# Side-chain changes in a minibinder against a Cohaesibacter DUF4440 protein

The binder covered a surface built mostly from strands, with adjoining loops and an acidic helical rim, on a DUF4440 domain-containing protein from Cohaesibacter.

Target sequence: MKANNSELESELLASWTQFREALVRGDTDALRTLLDDDFKLGHMTGYLQPRQEWLKEIEAGEAVYHSIQDAEVTVHLKTESRATVIARTRTEATVGGTKGQWQMSFVTEYMRRPGDWVAMQTHGSAW

Starting binder, 63 residues: NNFDFSEMTDEELEEFLEKRMKKLIEKYGEEGKEVVEEFKGRKYKSLQEAVQWLIYRAWRKFK

Predicted structure:
């Protein structure tokens, strides 16, 4: 292992940036490479949304992320290969026909694979 | 229909919730009432959280 903690943190911040930017672009091809096959989006309702369902909603324009602006991003390294990224954001999105601006927290669990970090799950909530 | 939930006052958020609950009952009848009753039976950390819950819950149920 050649990466140190500062280097790992930089990789995770870049991974979150790629994830956030792919959402704003609606780039589901990019999201398929960034998100694990079994990725789930946890909602505050308790619903664990499968990756395929979420990507279909993005492709159909049912979930649209107009902008996601980081207010505070924190990286918690659990091991050399496991980390949590907590992003407190101001997010403008249309969901279920309602367009709104929110203080949205994204808590993403990452696992390190050869060459990159893959998001294993994200939980969204108000902050 | 462009809401800035992060900048709305508590009074504005409560007004939004009341209007949305009325719309759910009007559009979906008994099933809408069930969502409204579920909403009212929960505790929320903030009115912004309550708004998020109601929007997402209704969307999932009636989509």
């Amino acid at each position: 292992m050649k990466a140190n903690n500062s280097e790992l943190e930089s990789e995770l911040l870049a991974s979150w940036t790629q994830f956030r930017e792919a959402l704003v672009r609606g780039d589901t091809d990019a999201l398929r490479t960034l998100l694990d096959d079994d990725f789930k989006l946890g909602h505050m309702t308790g619903y664990l949304q499968p990756r395929q369902e979420w990507l279909k909603e993005i492709e159909a324009g049912e979930a649209v992320y107009h902008s996601i602006q980081d207010a505070e991003v924190t990286v918690h390294l659990k091991t050399e290969s496991r980390a949590t990224v907590i992003a407190r954001t101001r997010t403008e999105a249309t969901v279920g026909g309602t367009k709104g601006q929110w203080q949205m927290s994204f808590v993403t669990e990452y696992m390190r694979r050869p060459g990159d970090w893959v998001a294993m799950q994200t939980h969204g909530s108000a902050w | 229909n462009n809401f800035d939930f992060s900048e709305m006052t508590d009074e504005e958020l409560e007004e939004f919730l009341e209007k949305r609950m009325k719309k759910l009952i009007e559009k979906y009848g008994e099933e809408g009432k069930e969502v409204v009753e579920e909403f009212k039976g929960r505790k929320y950390k903030s009115l912004q959280e309550a708004v998020q819950w109601l929007i997402y819950r209704a969307w999932r149920k009636f989509k």

The binder's N-terminal loop made backbone hydrogen bonds with target strand residues K99 and Q101. Its third helix lay across target W102, M44 and H43 and reached target E57 and E62.

All structures and binding effects described here were computed, and none was measured. Each round altered the best design so far, called the parent sequence.

## Round 1: F3L, E49R and Y56F

With F3L, E49R and Y56F installed, the design was predicted to be an inferior binder. In the binder's loop, L3 kept the backbone bonds to target K99 and Q101. On helix 3, R49 added a hydrogen bond to the target's A126 backbone, and F56 added contact with target Y47. These apparent gains did not explain the decline, and the changes were dropped.

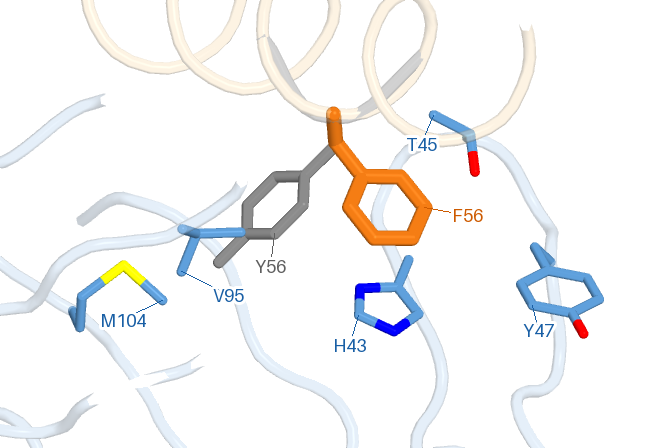
Y56F beside target H43, T45 and Y47, with the old side chain gray, the new one orange and target residues blue. In every panel, a dashed line is a polar contact in that particular model; the text counts only contacts that most of the models share.

## Round 2: F3S, R20N and E49W

The predicted effect of F3S, R20N and E49W on binding was detrimental. In the parent sequence, F3 paired with the target strand, R20 on helix 1 hydrogen-bonded to target T98, and E49 rested on target M44. The variant could not be placed reliably on the target, leaving the cause unknown. The starting design was retained.

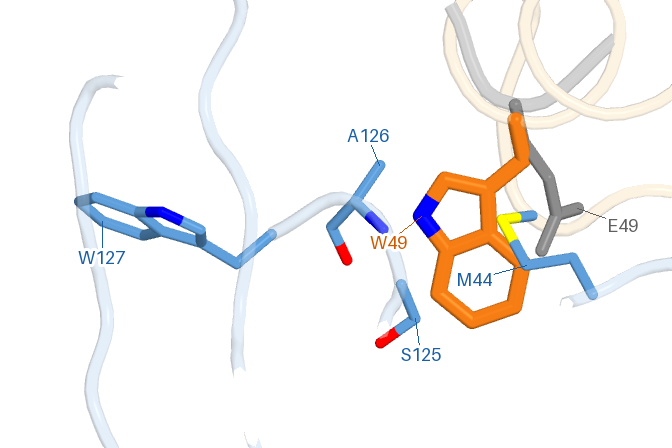
E49W near target M44, S125, A126 and W127.

## Round 3: R60F

The model suggested that R60F left affinity much higher than before. On binder helix 3, arginine had touched target Y47 and formed a salt bridge with target E57. Phenylalanine gave up that bridge but lay against target H43, Y47 and Q49, suggesting that this patch valued an aromatic face over a charge pair. Binder Q52 also gained contact with target M104 and a hydrogen bond to the target's A126 backbone. R60F was carried forward.

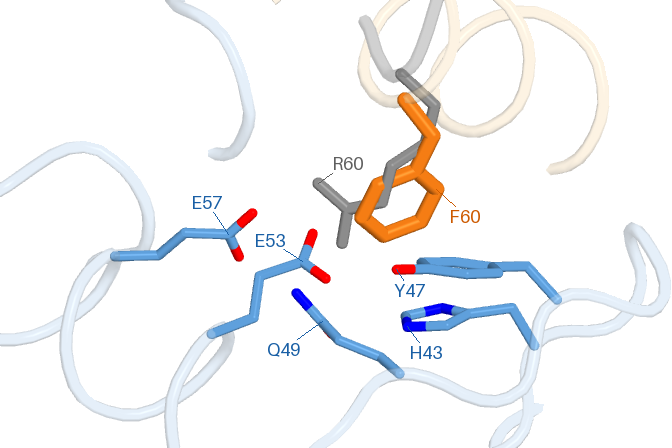
R60F among target H43, Y47, Q49 and E57.

## Round 4: F3K, F5Y and F60R

Computed affinity following F3K, F5Y and F60R, with the parent sequence as reference, decreased sharply. Binder K3 lost the backbone bond to target K99, and binder Y5 lost contact with target T98. The restored R60 paired with target E53 and E57 but no longer covered target H43 and Q49. Undoing round 3 probably contributed, although the loop changes may have too. None was kept.

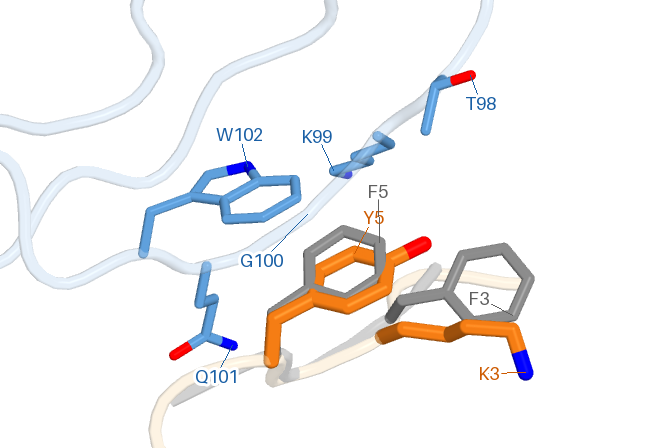
F5Y and F3K along target residues T98 to W102.

## Round 5: N2E, F3N and Q48I

Carrying N2E, F3N and Q48I, the binder was expected to be weaker. Binder E2 only grazed target K99, where asparagine had packed, while binder N3 kept the strand pairing and added a hydrogen bond to that lysine's backbone. Position 48 on helix 3 stayed peripheral. Binder F5 lost target T98 and binder Q52 lost target M104, which may have mattered, but no single change could be blamed. The parent sequence stood.

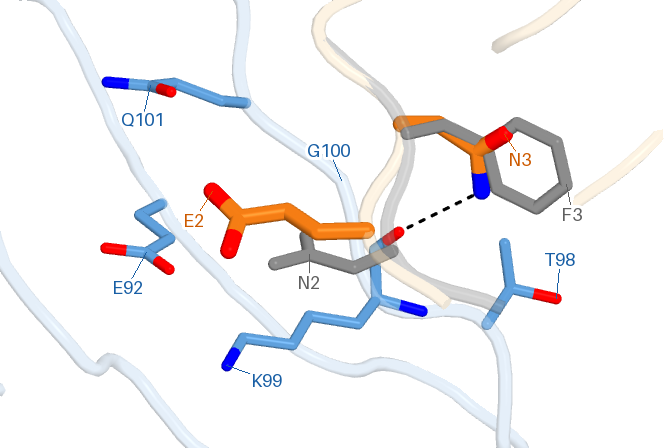
F3N and N2E near target E92, K99 and Q101.

## Round 6: D4N

The modelled effect of D4N on binding was roughly neutral. Aspartate in the binder's loop had leaned on target Q101, and asparagine did likewise while adding a hydrogen bond to it. Such bonds compete with water, which may explain the lack of benefit. The change was not adopted.

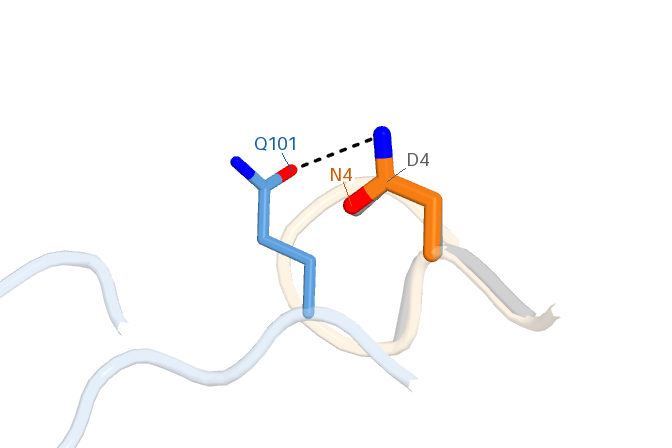
D4N beside target Q101.

## Round 7: F3I

The model indicated that F3I left affinity far lower than before. Binder I3 preserved the backbone bonds to target K99 and Q101. Elsewhere, binder I55 lost target T98, and binder N2 gained a hydrogen bond to target E92. These modest shifts did not account for so large a penalty. Phenylalanine was retained.

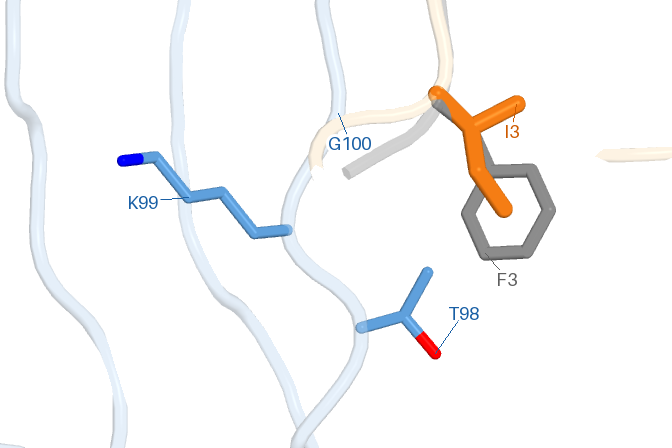
F3I beside target T98, K99 and G100.

## Round 8: F60I

Relative to the parent sequence, predicted affinity after F60I fell steeply. Isoleucine touched only target Y47, whereas the ring had also reached target H43 and Q49. Hydrophobicity alone therefore seemed insufficient, and the patch probably needed a broad, flat side chain. Binder F60 stayed.

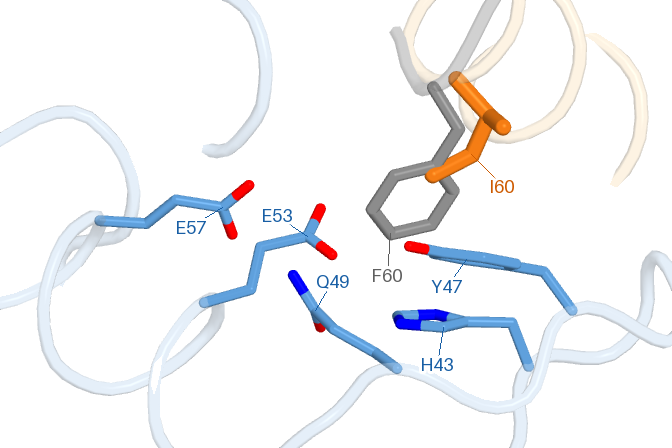
F60I facing target H43, Y47 and Q49.

## Round 9: E49Q

With E49Q installed, the design was predicted to be a superior binder. Glutamate on helix 3 had contacted only target M44. Glutamine kept that contact, settled against target A126 and hydrogen-bonded to its backbone. An amide can donate to a backbone carbonyl, as a carboxylate cannot, which plausibly helped, although arginine had made a similar bond in round 1 without rescuing that combination. Binder Q52 also gained contact with target S125 and a bond to the target's G124 backbone. E49Q joined R60F in the parent sequence.

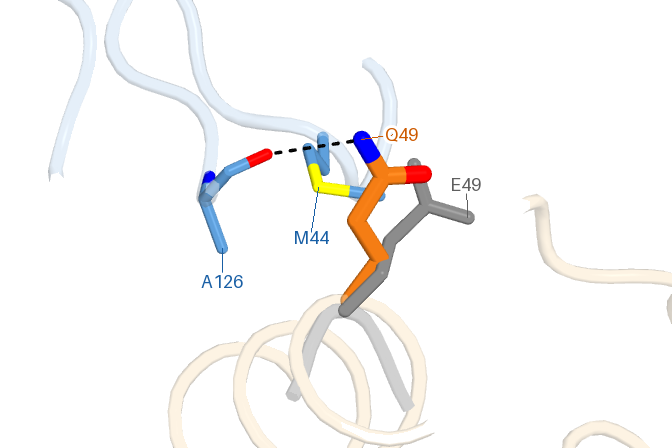
E49Q next to target M44 and A126.

## Round 10: R42D

The computed effect of R42D on binding was unfavorable. Arginine in this binder loop had merely brushed target M44, and aspartate made no lasting contact. Binder Q52 lost its bond to the target's G124 backbone, so the charge reversal may have acted indirectly. It was discarded.

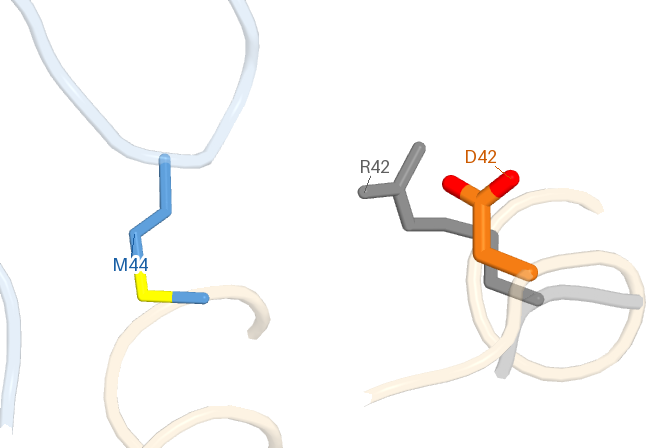
R42D near target M44.

## Round 11: Q52K

The model suggested that Q52K left affinity much lower. On helix 3, lysine kept glutamine's packing against target M44, W102, M104 and S125 but lost the hydrogen bonds to the target backbone at G124 and A126. Placing an unpartnered charge among largely nonpolar side chains was a likely cost. The change was rejected.

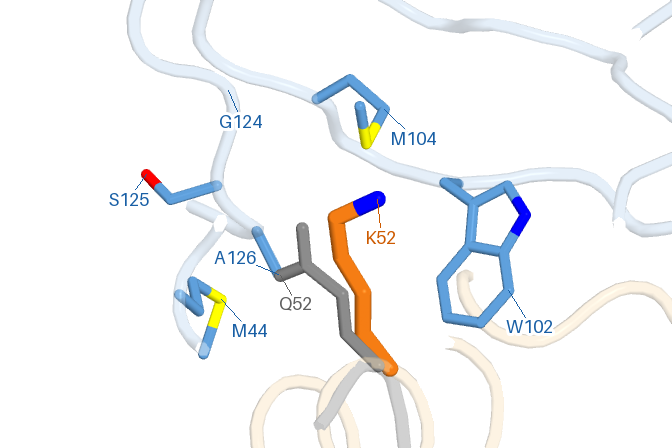
Q52K among target M44, W102, M104, G124 and A126.

## Round 12: F5L

Predicted affinity following F5L dropped far below that of the parent sequence. Phenylalanine had lain over target T98, G100 and W102. Of these, leucine reached only T98, and its backbone bond moved from target Q101 to K99. Binder S6 lost its hold on target Q101 and W102, and binder D4 lost a salt bridge to target R90. The ring apparently kept the loop in register, and it was retained.

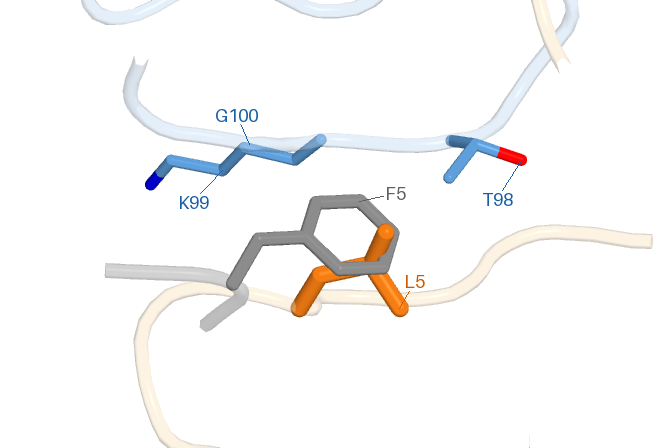
F5L near target T98, K99 and G100, with the old binder laid onto the new pose.

## Round 13: E7K

With E7K in place, the design was expected to be an about equivalent binder. Glutamate in the binder's loop had made only marginal contact with target R90. Lysine put a like charge near that arginine without evident cost, perhaps because water screened it. The parent sequence was unchanged.

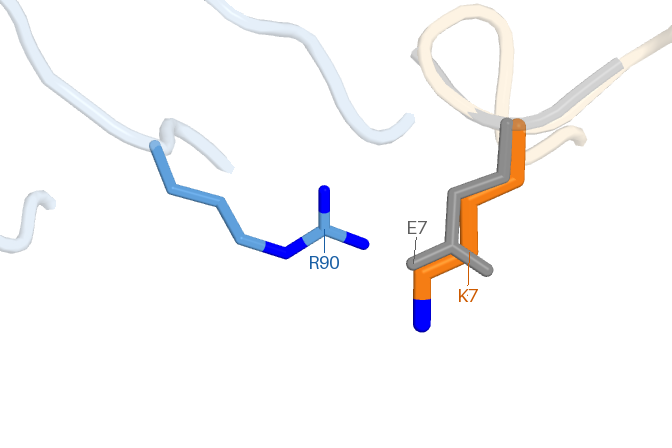
E7K beside target R90.

## Round 14: N2S, D4N and Q52M

The predicted effect of N2S, D4N and Q52M on binding was favorable. Binder S2 still rested on target K99, and binder N4 traded a salt bridge with target R90 for a hydrogen bond to target Q101. Binder M52 gave up glutamine's bonds to the target backbone and its contact with target M104, fitting against target M44, W102, S125 and A126. Binder I55 regained target T98.

D4N alone had been neutral in an earlier parent, so methionine's flexible, nonpolar chain was a plausible contributor, but no variant isolated it. All three changes were carried forward.

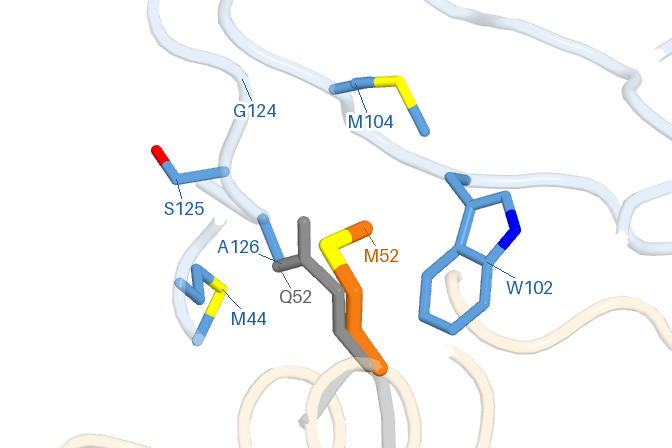
Q52M among target M44, W102, S125 and A126.

## Round 15: Y56V

The model suggested that Y56V left affinity about where it was. On helix 3, tyrosine had contacted target H43 and V95, while valine contacted target H43 and T45. A ring thus seemed dispensable here, but the change brought no clear gain and was not kept.

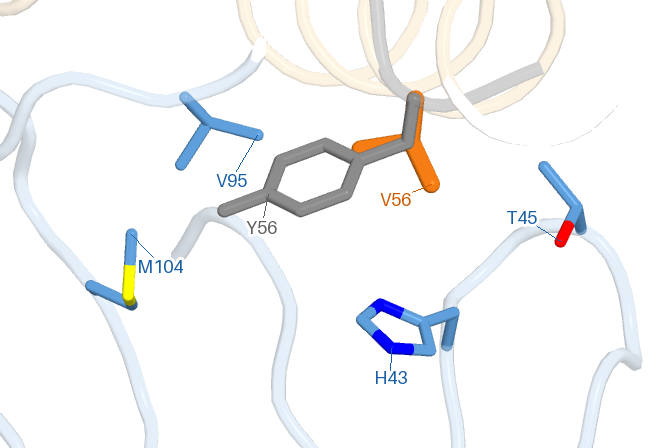
Y56V near target H43, T45 and V95.

## Round 16: M52T

Against the parent sequence, computed affinity following M52T decreased. Threonine still touched target M44 and hydrogen-bonded to target W102, but lost methionine's packing against target W102, S125 and A126. Binder V51 and I55 also came away from that tryptophan. The short polar side chain probably filled the site poorly, and methionine stayed.

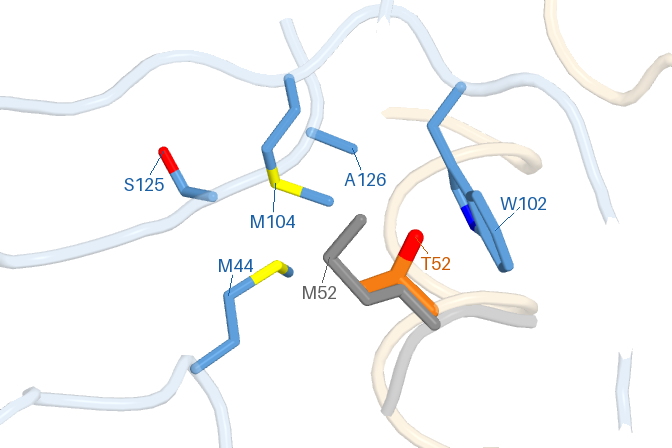
M52T beside target M44, W102, S125 and A126.

## Round 17: F3D, F5W and I55S

With F3D, F5W and I55S installed, the binder was predicted to be markedly inferior. Binder D3 and W5 lost their backbone bonds to the target strand, although W5 still covered target G100 and W102. On helix 3, S55 lost isoleucine's packing against target T98 and W102, and binder Q49 lost its bond to target A126. Both loop and helix appeared to loosen, but the individual effects could not be separated. The changes were dropped.

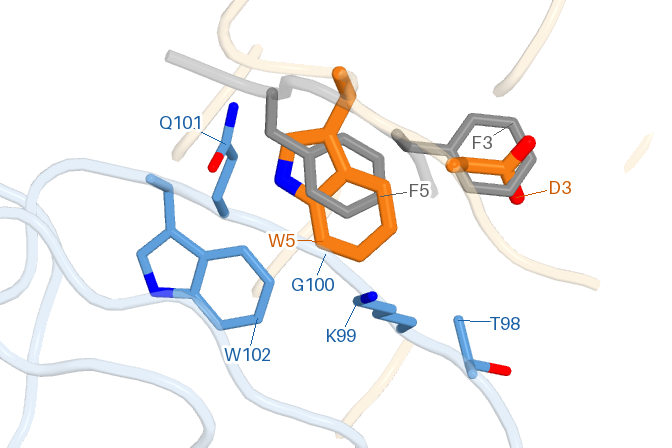
F5W and F3D along target residues T98 to W102.

## The design with N2S, D4N, E49Q, Q52M and R60F

The best design came from round 14. It was predicted to bind far better than the starting design, and its interface was modelled with confidence.

Final sequence: NSFNFSEMTDEELEEFLEKRMKKLIEKYGEEGKEVVEEFKGRKYKSLQQAVMWLIYRAWFKFK

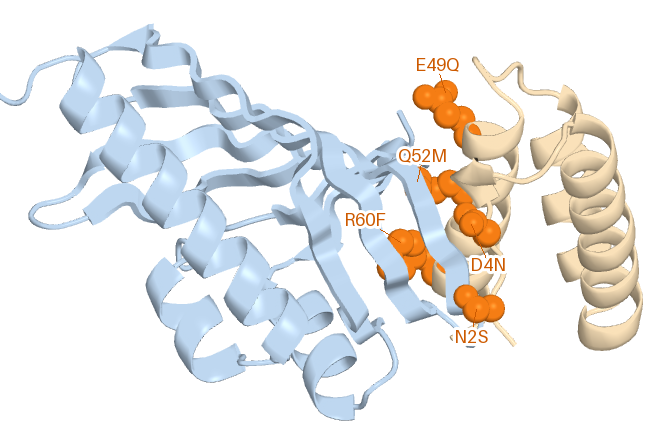
The final complex, with the target pale blue, the binder pale orange and side chains that differ from the start as orange spheres.

## What this target wanted from a binder

The predictions favored a binder loop paired with the target backbone at K99 and Q101, with phenylalanine at binder positions 3 and 5. On helix 3, they favored an aromatic ring at position 60 against target H43, Y47 and Q49, and a neutral hydrogen-bond donor at position 49 beside target A126. Binder position 52 did best with a long, uncharged side chain between target M44 and W102. Binder positions 4, 7 and 56 each tolerated the substitution tested alone there.

The predictions argued against aliphatic replacements for the binder's F3, F5 and F60, lysine or threonine at binder position 52, and aspartate at binder position 42. An added hydrogen bond or salt bridge did not reliably improve modelled binding, particularly when packing around target W102 or H43 was lost.